The target was a segment of the retrovirus-related Pol polyprotein from transposon TNT 1-94: MTTKFEIQKFDRTNSFTLWQVKMRAVLTQQGLQKALLGKEKMPDSLTAEQKEEIDDKALTAIQLCLSDEVLREVLDEKTAAGLWLKLESLYMTKSLTNKLYLKQGLFILRMAEGTSM

The starting binder was an antibody Fv: VH: EVQLQESGPSLVKPSQTLSLTCSVTGDLVSSKSWSWIRKFPGNKLEYMGYIRLSGRAYYHPSLKSRISITRDTSKNQYYLQLNSVTTEDTATYYCASGDYDVWGAGTTVTVSS VL: DIVLTQSPATLSVTPGDSVSLSCRASQSVYKLLHWYQQKSHESPRLLIKYAKERMSGIPSRFSGSGSGTDFTLSINSVETEDFGMYFCQQLETLPTTFGGGTKLEIK

Folding the sequences together gives this model.
Amino acid sequence: MTTKFEIQKFDRTNSFTLWQVKMRAVLTQQGLQKALLGKEKMPDSLTAEQKEEIDDKALTAIQLCLSDEVLREVLDEKTAAGLWLKLESLYMTKSLTNKLYLKQGLFILRMAEGTSM
Amino acid sequence: EVQLQESGPSLVKPSQTLSLTCSVTGDLVSSKSWSWIRKFPGNKLEYMGYIRLSGRAYYHPSLKSRISITRDTSKNQYYLQLNSVTTEDTATYYCASGDYDVWGAGTTVTVSS
Amino acid sequence: DIVLTQSPATLSVTPGDSVSLSCRASQSVYKLLHWYQQKSHESPRLLIKYAKERMSGIPSRFSGSGSGTDFTLSINSVETEDFGMYFCQQLETLPTTFGGGTKLEIK
Repeated sequence: MTTKFEIQKFDRTNSFTLWQVKMRAVLTQQGLQKALLGKEKMPDSLTAEQKEEIDDKALTAIQLCLSDEVLREVLDEKTAAGLWLKLESLYMTKSLTNKLYLKQGLFILRMAEGTSM
Repeated sequence: EVQLQESGPSLVKPSQTLSLTCSVTGDLVSSKSWSWIRKFPGNKLEYMGYIRLSGRAYYHPSLKSRISITRDTSKNQYYLQLNSVTTEDTATYYCASGDYDVWGAGTTVTVSS
Repeated sequence: DIVLTQSPATLSVTPGDSVSLSCRASQSVYKLLHWYQQKSHESPRLLIKYAKERMSGIPSRFSGSGSGTDFTLSINSVETEDFGMYFCQQLETLPTTFGGGTKLEIK
């Protein structure tokens, strides 16, 4: 699993935000960063097939930097941009206030069940 | 020097499956993308699809329900499978490199009873 | 799908004539257009890539021009080996598409 620009896989035990910064740096070093914005944002000098190749390379590079458990959650994503947005949806820190701690007279802290951060 | 050569049957009956092989020499089939193109009687060229470096394929939408493009890295070949053929699939079939610089010689396939 | 319209369908010329073949796209393909020659019983031969980049081994009498929707293949002083079919191909969108061709034939 070691790449030329080795980074720690994201496995939910490390910071998603720091992992994301490092992952973007790896993609940038390989010239793949535009794939994160979608194929429509790639230069007009690239053919449709070349855009698909850049997307495939970015997609697989991101997948190789995920633990098996995380990868299983996002395995159905078919584009680098889709995968990137899905990971943000699943693992970016979310305010616990959206999970509203109920009520008057109760001071029970409820964690969001097992899906979002 | 990269070379491509198509092989397969020259005659296929309607409703059967057309299976063609492209043999690649001078390069690895895994190192590039590779396309299938056909030319109908009357000189009309149709792109059918391609296989990417990743091994994933793209198919022309009009063929998507009945086409498959695959590869075998150990044999250095890639393949076209076209199901449920009709006489309208009669054409000369070409394999080509992803940059379209290298083409096979072509193989003519007739679909007839 | 992007439609490529080639004109004329047939061009009858005498060796030594200079000719221009037209390819018009239904929407902009920028410079992502290739030109091919196909002689009888041969596979297509890539002549010009990206509208104007002549392939290695292609005689300098062949040149391409244009961008966007209007493209031209020019042959300066046609030679006898130049007769055959000429096709354009757009690579801007999948599926990539070909024009209907121009037949260059001896007058």

The site ran from a loop, Asp44 to Thr47, into a helix that began at Ala48 and presented a row of acids: Glu49, Glu52, Glu53 and Asp56. The light chain covered the loop and the start of the helix, while the heavy chain faced the acids. Binder residues carry H: or L: and are numbered sequentially along each chain; unprefixed residues are the target's. All structures and changes in binding described here were computed, not measured.

## Mutant 1

H:L53F + H:Y100V replaced a CDR-H2 leucine lying against Glu53 and a CDR-H3 tyrosine that packed against and hydrogen-bonded to Glu49. The pair was predicted to impair binding. H:Phe53 spread across Glu53, Asp56 and Lys57, but H:Val100 made no lasting contact, so losing the grip on Glu49 probably outweighed the added packing.

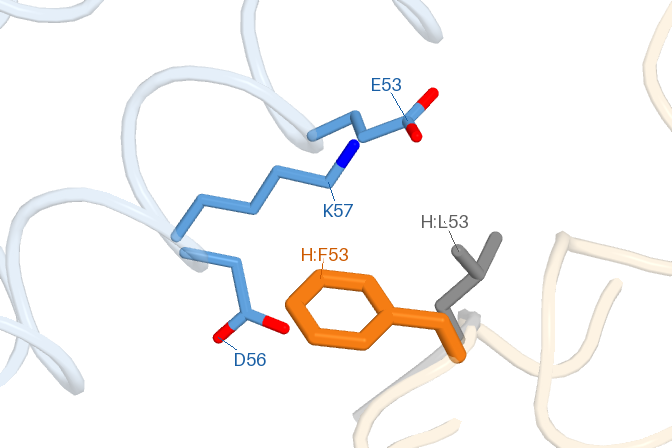
H:L53F, with the old side chain gray, the new one orange, and the target's Glu53, Asp56 and Lys57 blue. Dashes in these pictures mark polar contacts in a single prediction; the discussion ignores those that don't recur across predictions.

## Mutant 2

H:L53V + L:Y30K + L:E92D changed the leucine on Glu53, a CDR-L1 tyrosine on Asp44 and a CDR-L3 glutamate that grazed Ala48. This mutant was superior by the score and became the working design. All three contacts persisted, H:Val53 added a hydrogen bond from its backbone to Glu53, and H:Arg52 settled against Asp56. That bond may have helped, as may a positive charge near Asp44, but no swap was isolated.

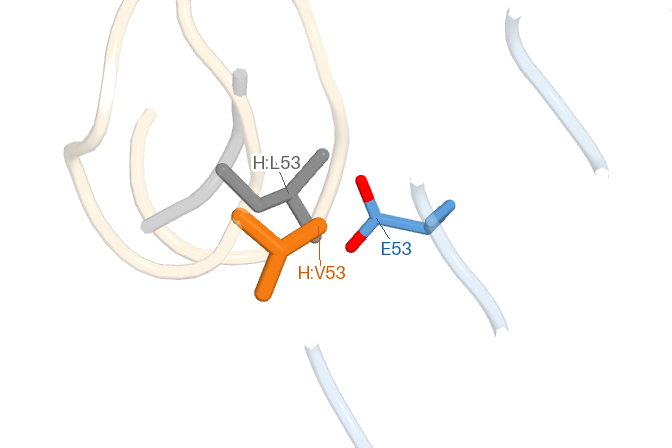
H:L53V beside the target's Glu53.

## Mutant 3

H:Y100H + L:Y50T exchanged two tyrosines, one holding Glu49 and the other, in CDR-L2, resting on Thr47 and hydrogen-bonding to Gln50. The result was inferior by the score. H:His100 kept the hydrogen bond without the packing, and L:Thr50 fell out of contact. The smaller side chains presumably covered too little of the target.

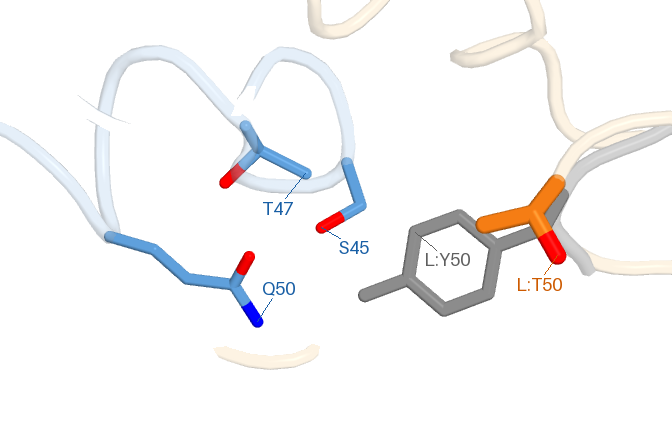
L:Y50T with the target's Ser45, Thr47 and Gln50.

## Mutant 4

H:Y100R + L:K30H + L:L91A altered the tyrosine on Glu49, the lysine on Asp44 and a CDR-L3 leucine that packed against Thr47 and shared a backbone hydrogen bond with Ala48. Predicted binding hardly changed, and the swaps were dropped. H:Arg100 formed a salt bridge with Glu49, L:His30 added a hydrogen bond to Asp44, and L:Ala91 kept both of the leucine's contacts. The new polar interactions may have offset the lost tyrosine packing.

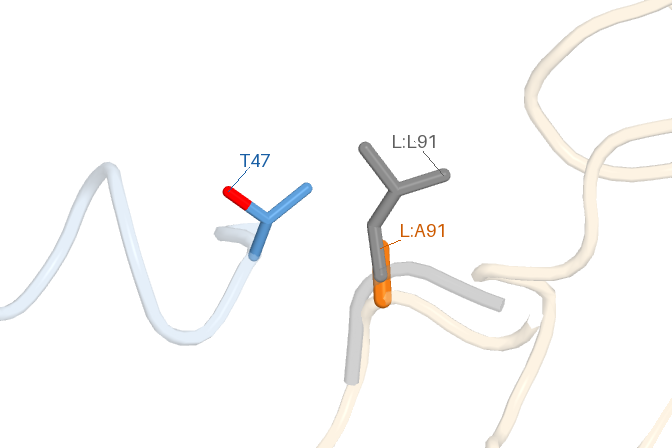
L:L91A next to the target's Thr47.

## Mutant 5

In CDR-H2, H:Y50F + H:R52Y replaced a tyrosine leaning on Glu49 and an arginine that paired with Glu52 and touched Asp56. The mutant was about level by the score and was not kept. H:Phe50 stayed on Glu49, while H:Tyr52 hydrogen-bonded to Glu52 and lay across Glu52, Glu53 and Asp56. Broader packing seemed able to stand in for the salt bridge.

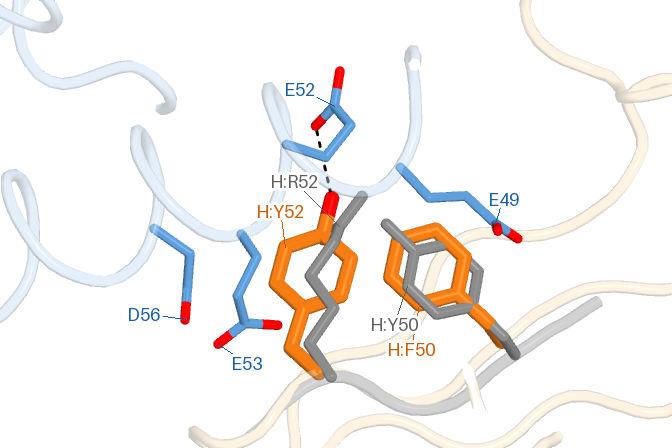
H:Y50F + H:R52Y facing the target's Glu49, Glu52, Glu53 and Asp56.

## Mutant 6

H:R52I + L:Y50R swapped the arginine paired with Glu52 and the tyrosine on Thr47 and Gln50. Together they were predicted to impair binding. H:Ile52 lay against Glu53 and Asp56 but offered these acids no polar partner. L:Arg50 hydrogen-bonded to Gln50 and the Ser45 backbone while giving up the packing on Thr47. Either loss could have been responsible.

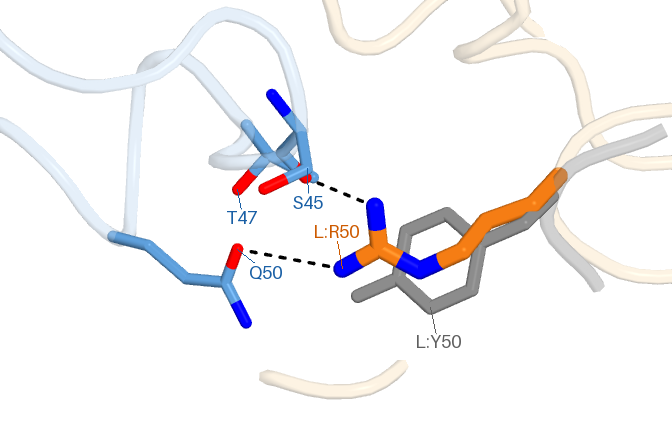
L:Y50R near the target's Ser45, Thr47 and Gln50.

## Mutant 7

H:R52G + H:S54R changed the same arginine and a nearby serine that hydrogen-bonded to Asp56. The combination was predicted to improve binding, and both swaps joined the working design. H:Gly52 only brushed Glu53, and H:Val53 lost its packing there. H:Arg54, however, formed salt bridges with Glu53 and Asp56, hydrogen-bonded to the Glu53 backbone and stretched along Lys57 and Thr60. An arginine was apparently better placed here, between acids one helical turn apart, and the glycine may have made room.

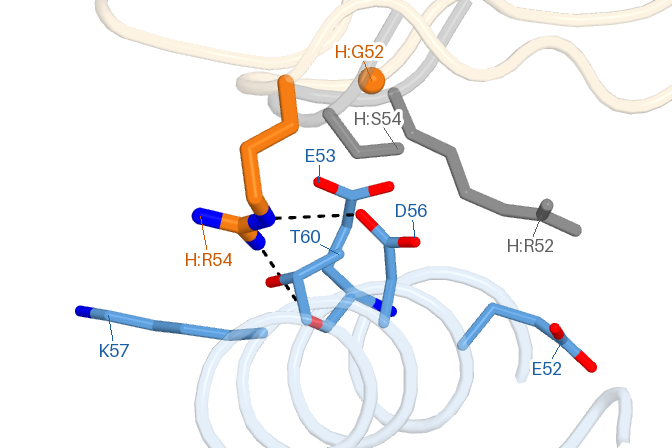
H:R52G + H:S54R with the target's Glu52, Glu53, Asp56, Lys57 and Thr60.

## Mutant 8

H:G98N + L:T96I enlarged residues in CDR-H3 and CDR-L3 that each scarcely reached Glu49. By the score there was little difference, so the working design stayed as it was. L:Ile96 now packed against Glu49 while H:Asn98 remained marginal. Either the added contact was worth little or the asparagine cancelled it.

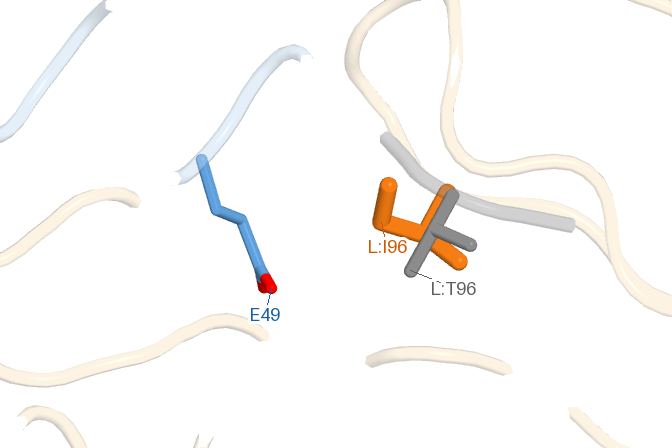
L:T96I beside the target's Glu49.

## Mutant 9

H:V53A + H:R56N shortened the valine whose backbone bonded to Glu53 and an arginine that lay against Asp56 in a salt bridge. The score placed this mutant as inferior. H:Ala53 kept the backbone bond, and H:Asn56 touched Asp56 and hydrogen-bonded to Glu53, but H:Arg54 lost its hold on Glu53. Removing a positive charge from such an acidic face was the likeliest cost.

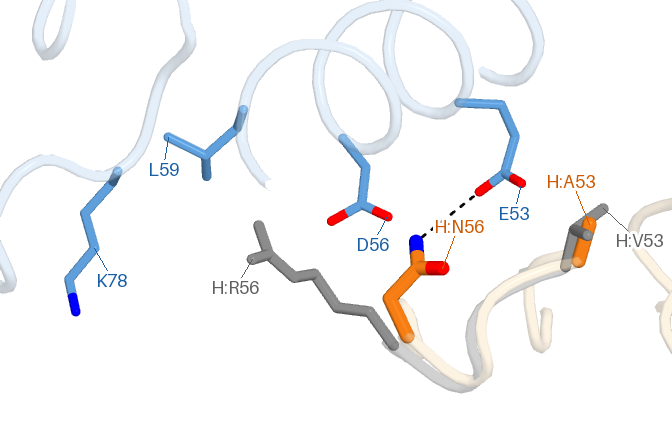
H:V53A + H:R56N with the target's Glu53, Asp56, Leu59 and Lys78.

## Mutant 10

H:Y50K + H:R54Q + L:L91Q replaced the tyrosine that by now spanned Glu49 and Glu53, the arginine bridging Glu53 and Asp56, and the leucine on Thr47. The set was predicted to impair binding severely. H:Lys50 touched only Glu49, and H:Gln54 packed along the helix without salt bridges. L:Gln91 kept the old contacts and added a hydrogen bond to Glu49, which was probably small compensation for two heavy-chain side chains leaving Glu53.

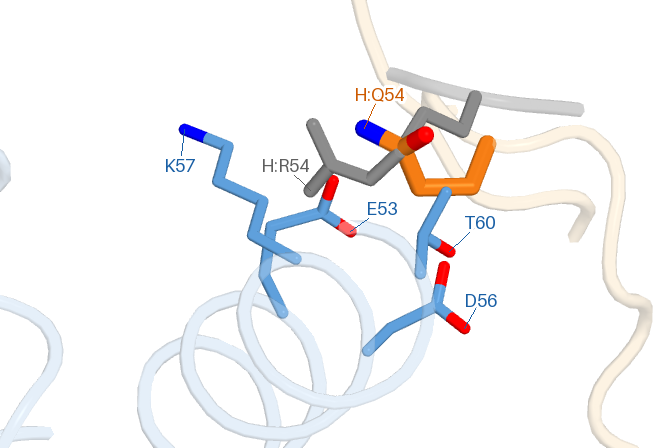
H:R54Q against the target's Glu53, Asp56, Lys57 and Thr60.

## Mutant 11

L:Y50N + L:T93V + L:L94G changed the tyrosine on Thr47, a threonine at the edge of Ala48 and a leucine covering Ala48 and Glu52. This was inferior by the score. L:Asn50 had no stable contact, and L:Val93 and L:Gly94 merely skimmed Ala48. H:Tyr58 picked up Glu52, but the framework's H:Tyr47 lost its hydrogen bond to Glu49 and H:Arg54 its salt bridge to Glu53. Reduced light-chain packing may have unsettled the heavy chain too.

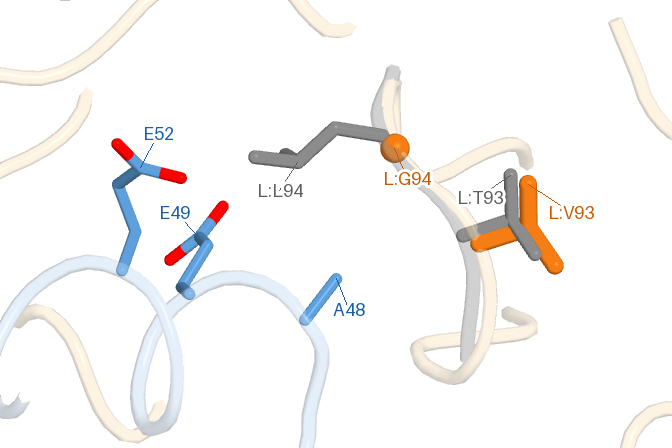
L:T93V + L:L94G near the target's Ala48, Glu49 and Glu52.

## Mutant 12

H:Y100H + L:L32T swapped the tyrosine on Glu49 and a CDR-L1 leucine lying across Ser45, Leu46 and Thr47. Binding was predicted to be impaired. This time H:His100 hardly met Glu49, and L:Thr32 reached only Thr47. H:Arg56 gained bonds to Glu52 while H:Arg54 let go of Glu53. Thinner packing at both swapped positions was a plausible cause.

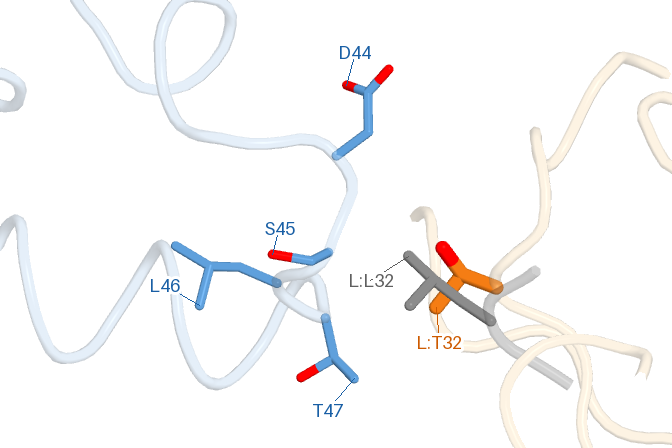
L:L32T alongside the target's Asp44, Ser45, Leu46 and Thr47.

## Mutant 13

H:G98R + L:L91T replaced the glycine just within reach of Glu49 and the leucine on Thr47 and Ala48. The mutant was far inferior by the score. L:Thr91 preserved the leucine's contacts. H:Arg98 formed a salt bridge with Glu53, but H:Val53 and H:Arg54 both lost their polar bonds to that residue. The new arginine may have competed for an acid that was already well paired, although a cost from the threonine could not be excluded.

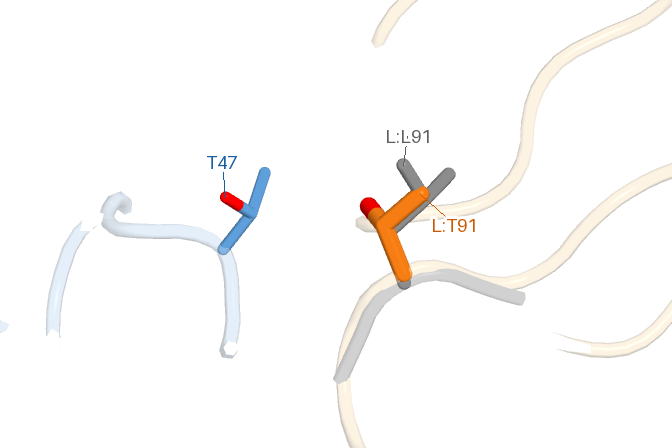
L:L91T beside the target's Thr47.

## Mutant 14

H:R54S + L:L32H returned the arginine between Glu53 and Asp56 to serine and replaced the leucine spanning Ser45 to Thr47. These swaps were predicted to impair binding greatly. H:Ser54 managed only a hydrogen bond to Asp56. L:His32 bonded to the backbone of Asp44 and Ser45 but packed against Thr47 alone. With H:Gly52 in place, neither H:52 nor H:54 now supplied a charge, which probably accounted for much of the loss.

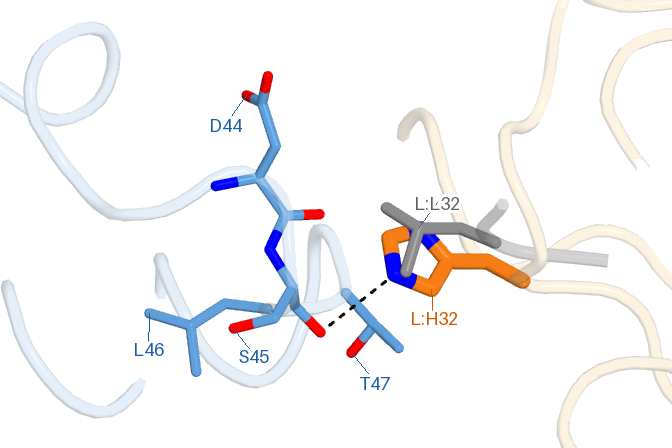
L:L32H with the target's Asp44, Ser45, Leu46 and Thr47.

## Mutant 15

H:A57T + L:T96I changed a CDR-H2 alanine with no persistent target contact and the threonine that grazed Glu49. The pair was superior by the score and entered the working design. Neither new side chain gained a contact. Elsewhere, H:Tyr47 packed against Glu49, H:Tyr50 reached Glu52, and H:Arg56 came near the similarly charged Lys39. The interface may have resettled, but the contacts gave no clear explanation, and L:T96I had brought no gain when paired with H:G98N.

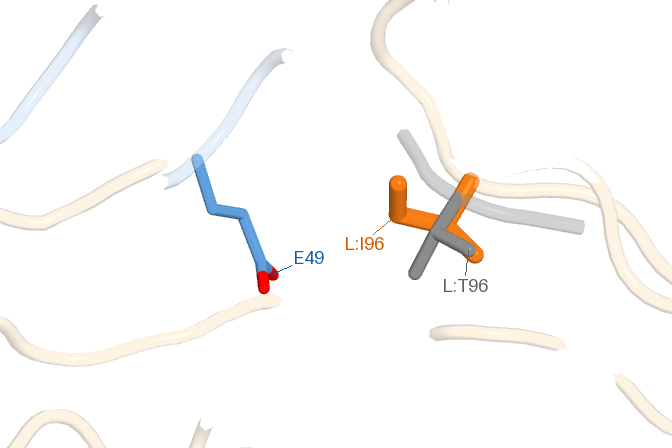
L:T96I near the target's Glu49.

## Mutant 16

H:Y100T + L:L94P replaced the tyrosine holding Glu49 and the leucine over Ala48 and Glu52. By the score, the result was markedly inferior. H:Thr100 made no lasting contact, L:Pro94 kept only Ala48, and H:Tyr50 came away from Glu53. H:Ser33 gained a hydrogen bond to Glu49, apparently too little to replace the lost packing.

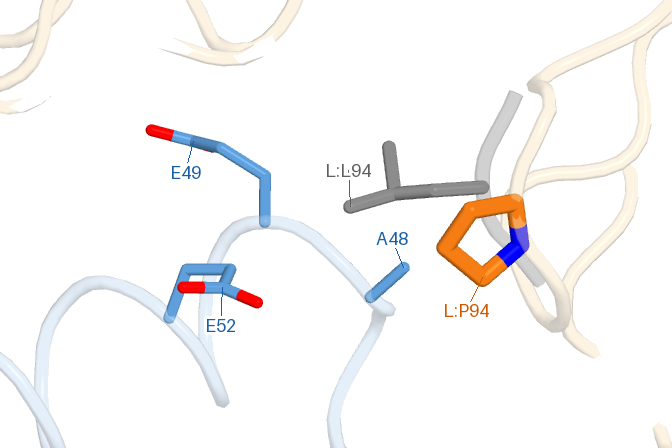
L:L94P with the target's Ala48, Glu49 and Glu52.

## The final design

Mutant 15 was the best overall, far superior to the start by the score and with a confidently predicted interface. It carried H:R52G + H:L53V + H:S54R + H:A57T + L:Y30K + L:E92D + L:T96I.

Its sequence was: VH: EVQLQESGPSLVKPSQTLSLTCSVTGDLVSSKSWSWIRKFPGNKLEYMGYIGVRGRTYYHPSLKSRISITRDTSKNQYYLQLNSVTTEDTATYYCASGDYDVWGAGTTVTVSS VL: DIVLTQSPATLSVTPGDSVSLSCRASQSVKKLLHWYQQKSHESPRLLIKYAKERMSGIPSRFSGSGSGTDFTLSINSVETEDFGMYFCQQLDTLPITFGGGTKLEIK

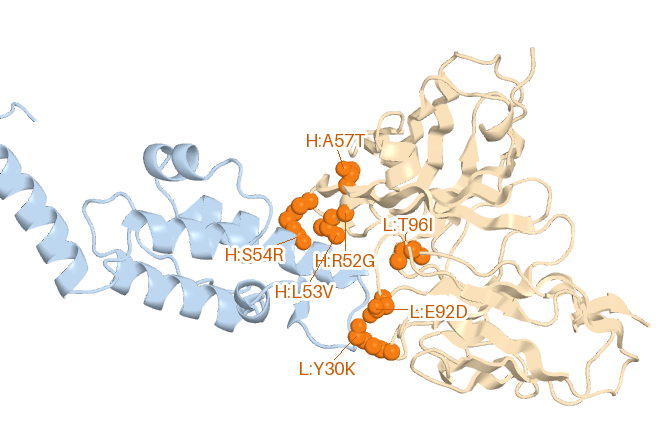
The final complex, with the target pale blue, the binder pale orange and the side chains that differ from the start as orange spheres.

## What the target wanted

Every mutant combined swaps, so the preferences of single positions remained inferences. Along the acidic helix, the predictions favored well-placed arginines: H:Arg54 between Glu53 and Asp56, and H:Arg56, which finally paired with Glu52, Asp55 and Asp56. With these present, H:52 could be glycine, and H:Val53 contributed through its backbone.

Around Glu49 they favored large side chains able to pack and hydrogen-bond. H:Tyr47 and H:Tyr100 did both, and H:Tyr50 packed there while bonding to Glu53. At H:100, only the mutant with arginine held level; those with valine, threonine or histidine all fell behind.

Over the loop and the start of the helix, they favored hydrophobic or aromatic cover from L:Leu32, L:Tyr50 and L:Leu94. L:Leu91 supplied a backbone bond to Ala48 that survived every swap tried there.

The changes to avoid were shrinking the side chains at H:100, L:32, L:50 and L:94, trading their packing for hydrogen bonds, removing either key arginine, and adding a rival for Glu53. Every mutant that broke the salt bridge between H:Arg54 and Glu53, even from a distance, was predicted to impair binding.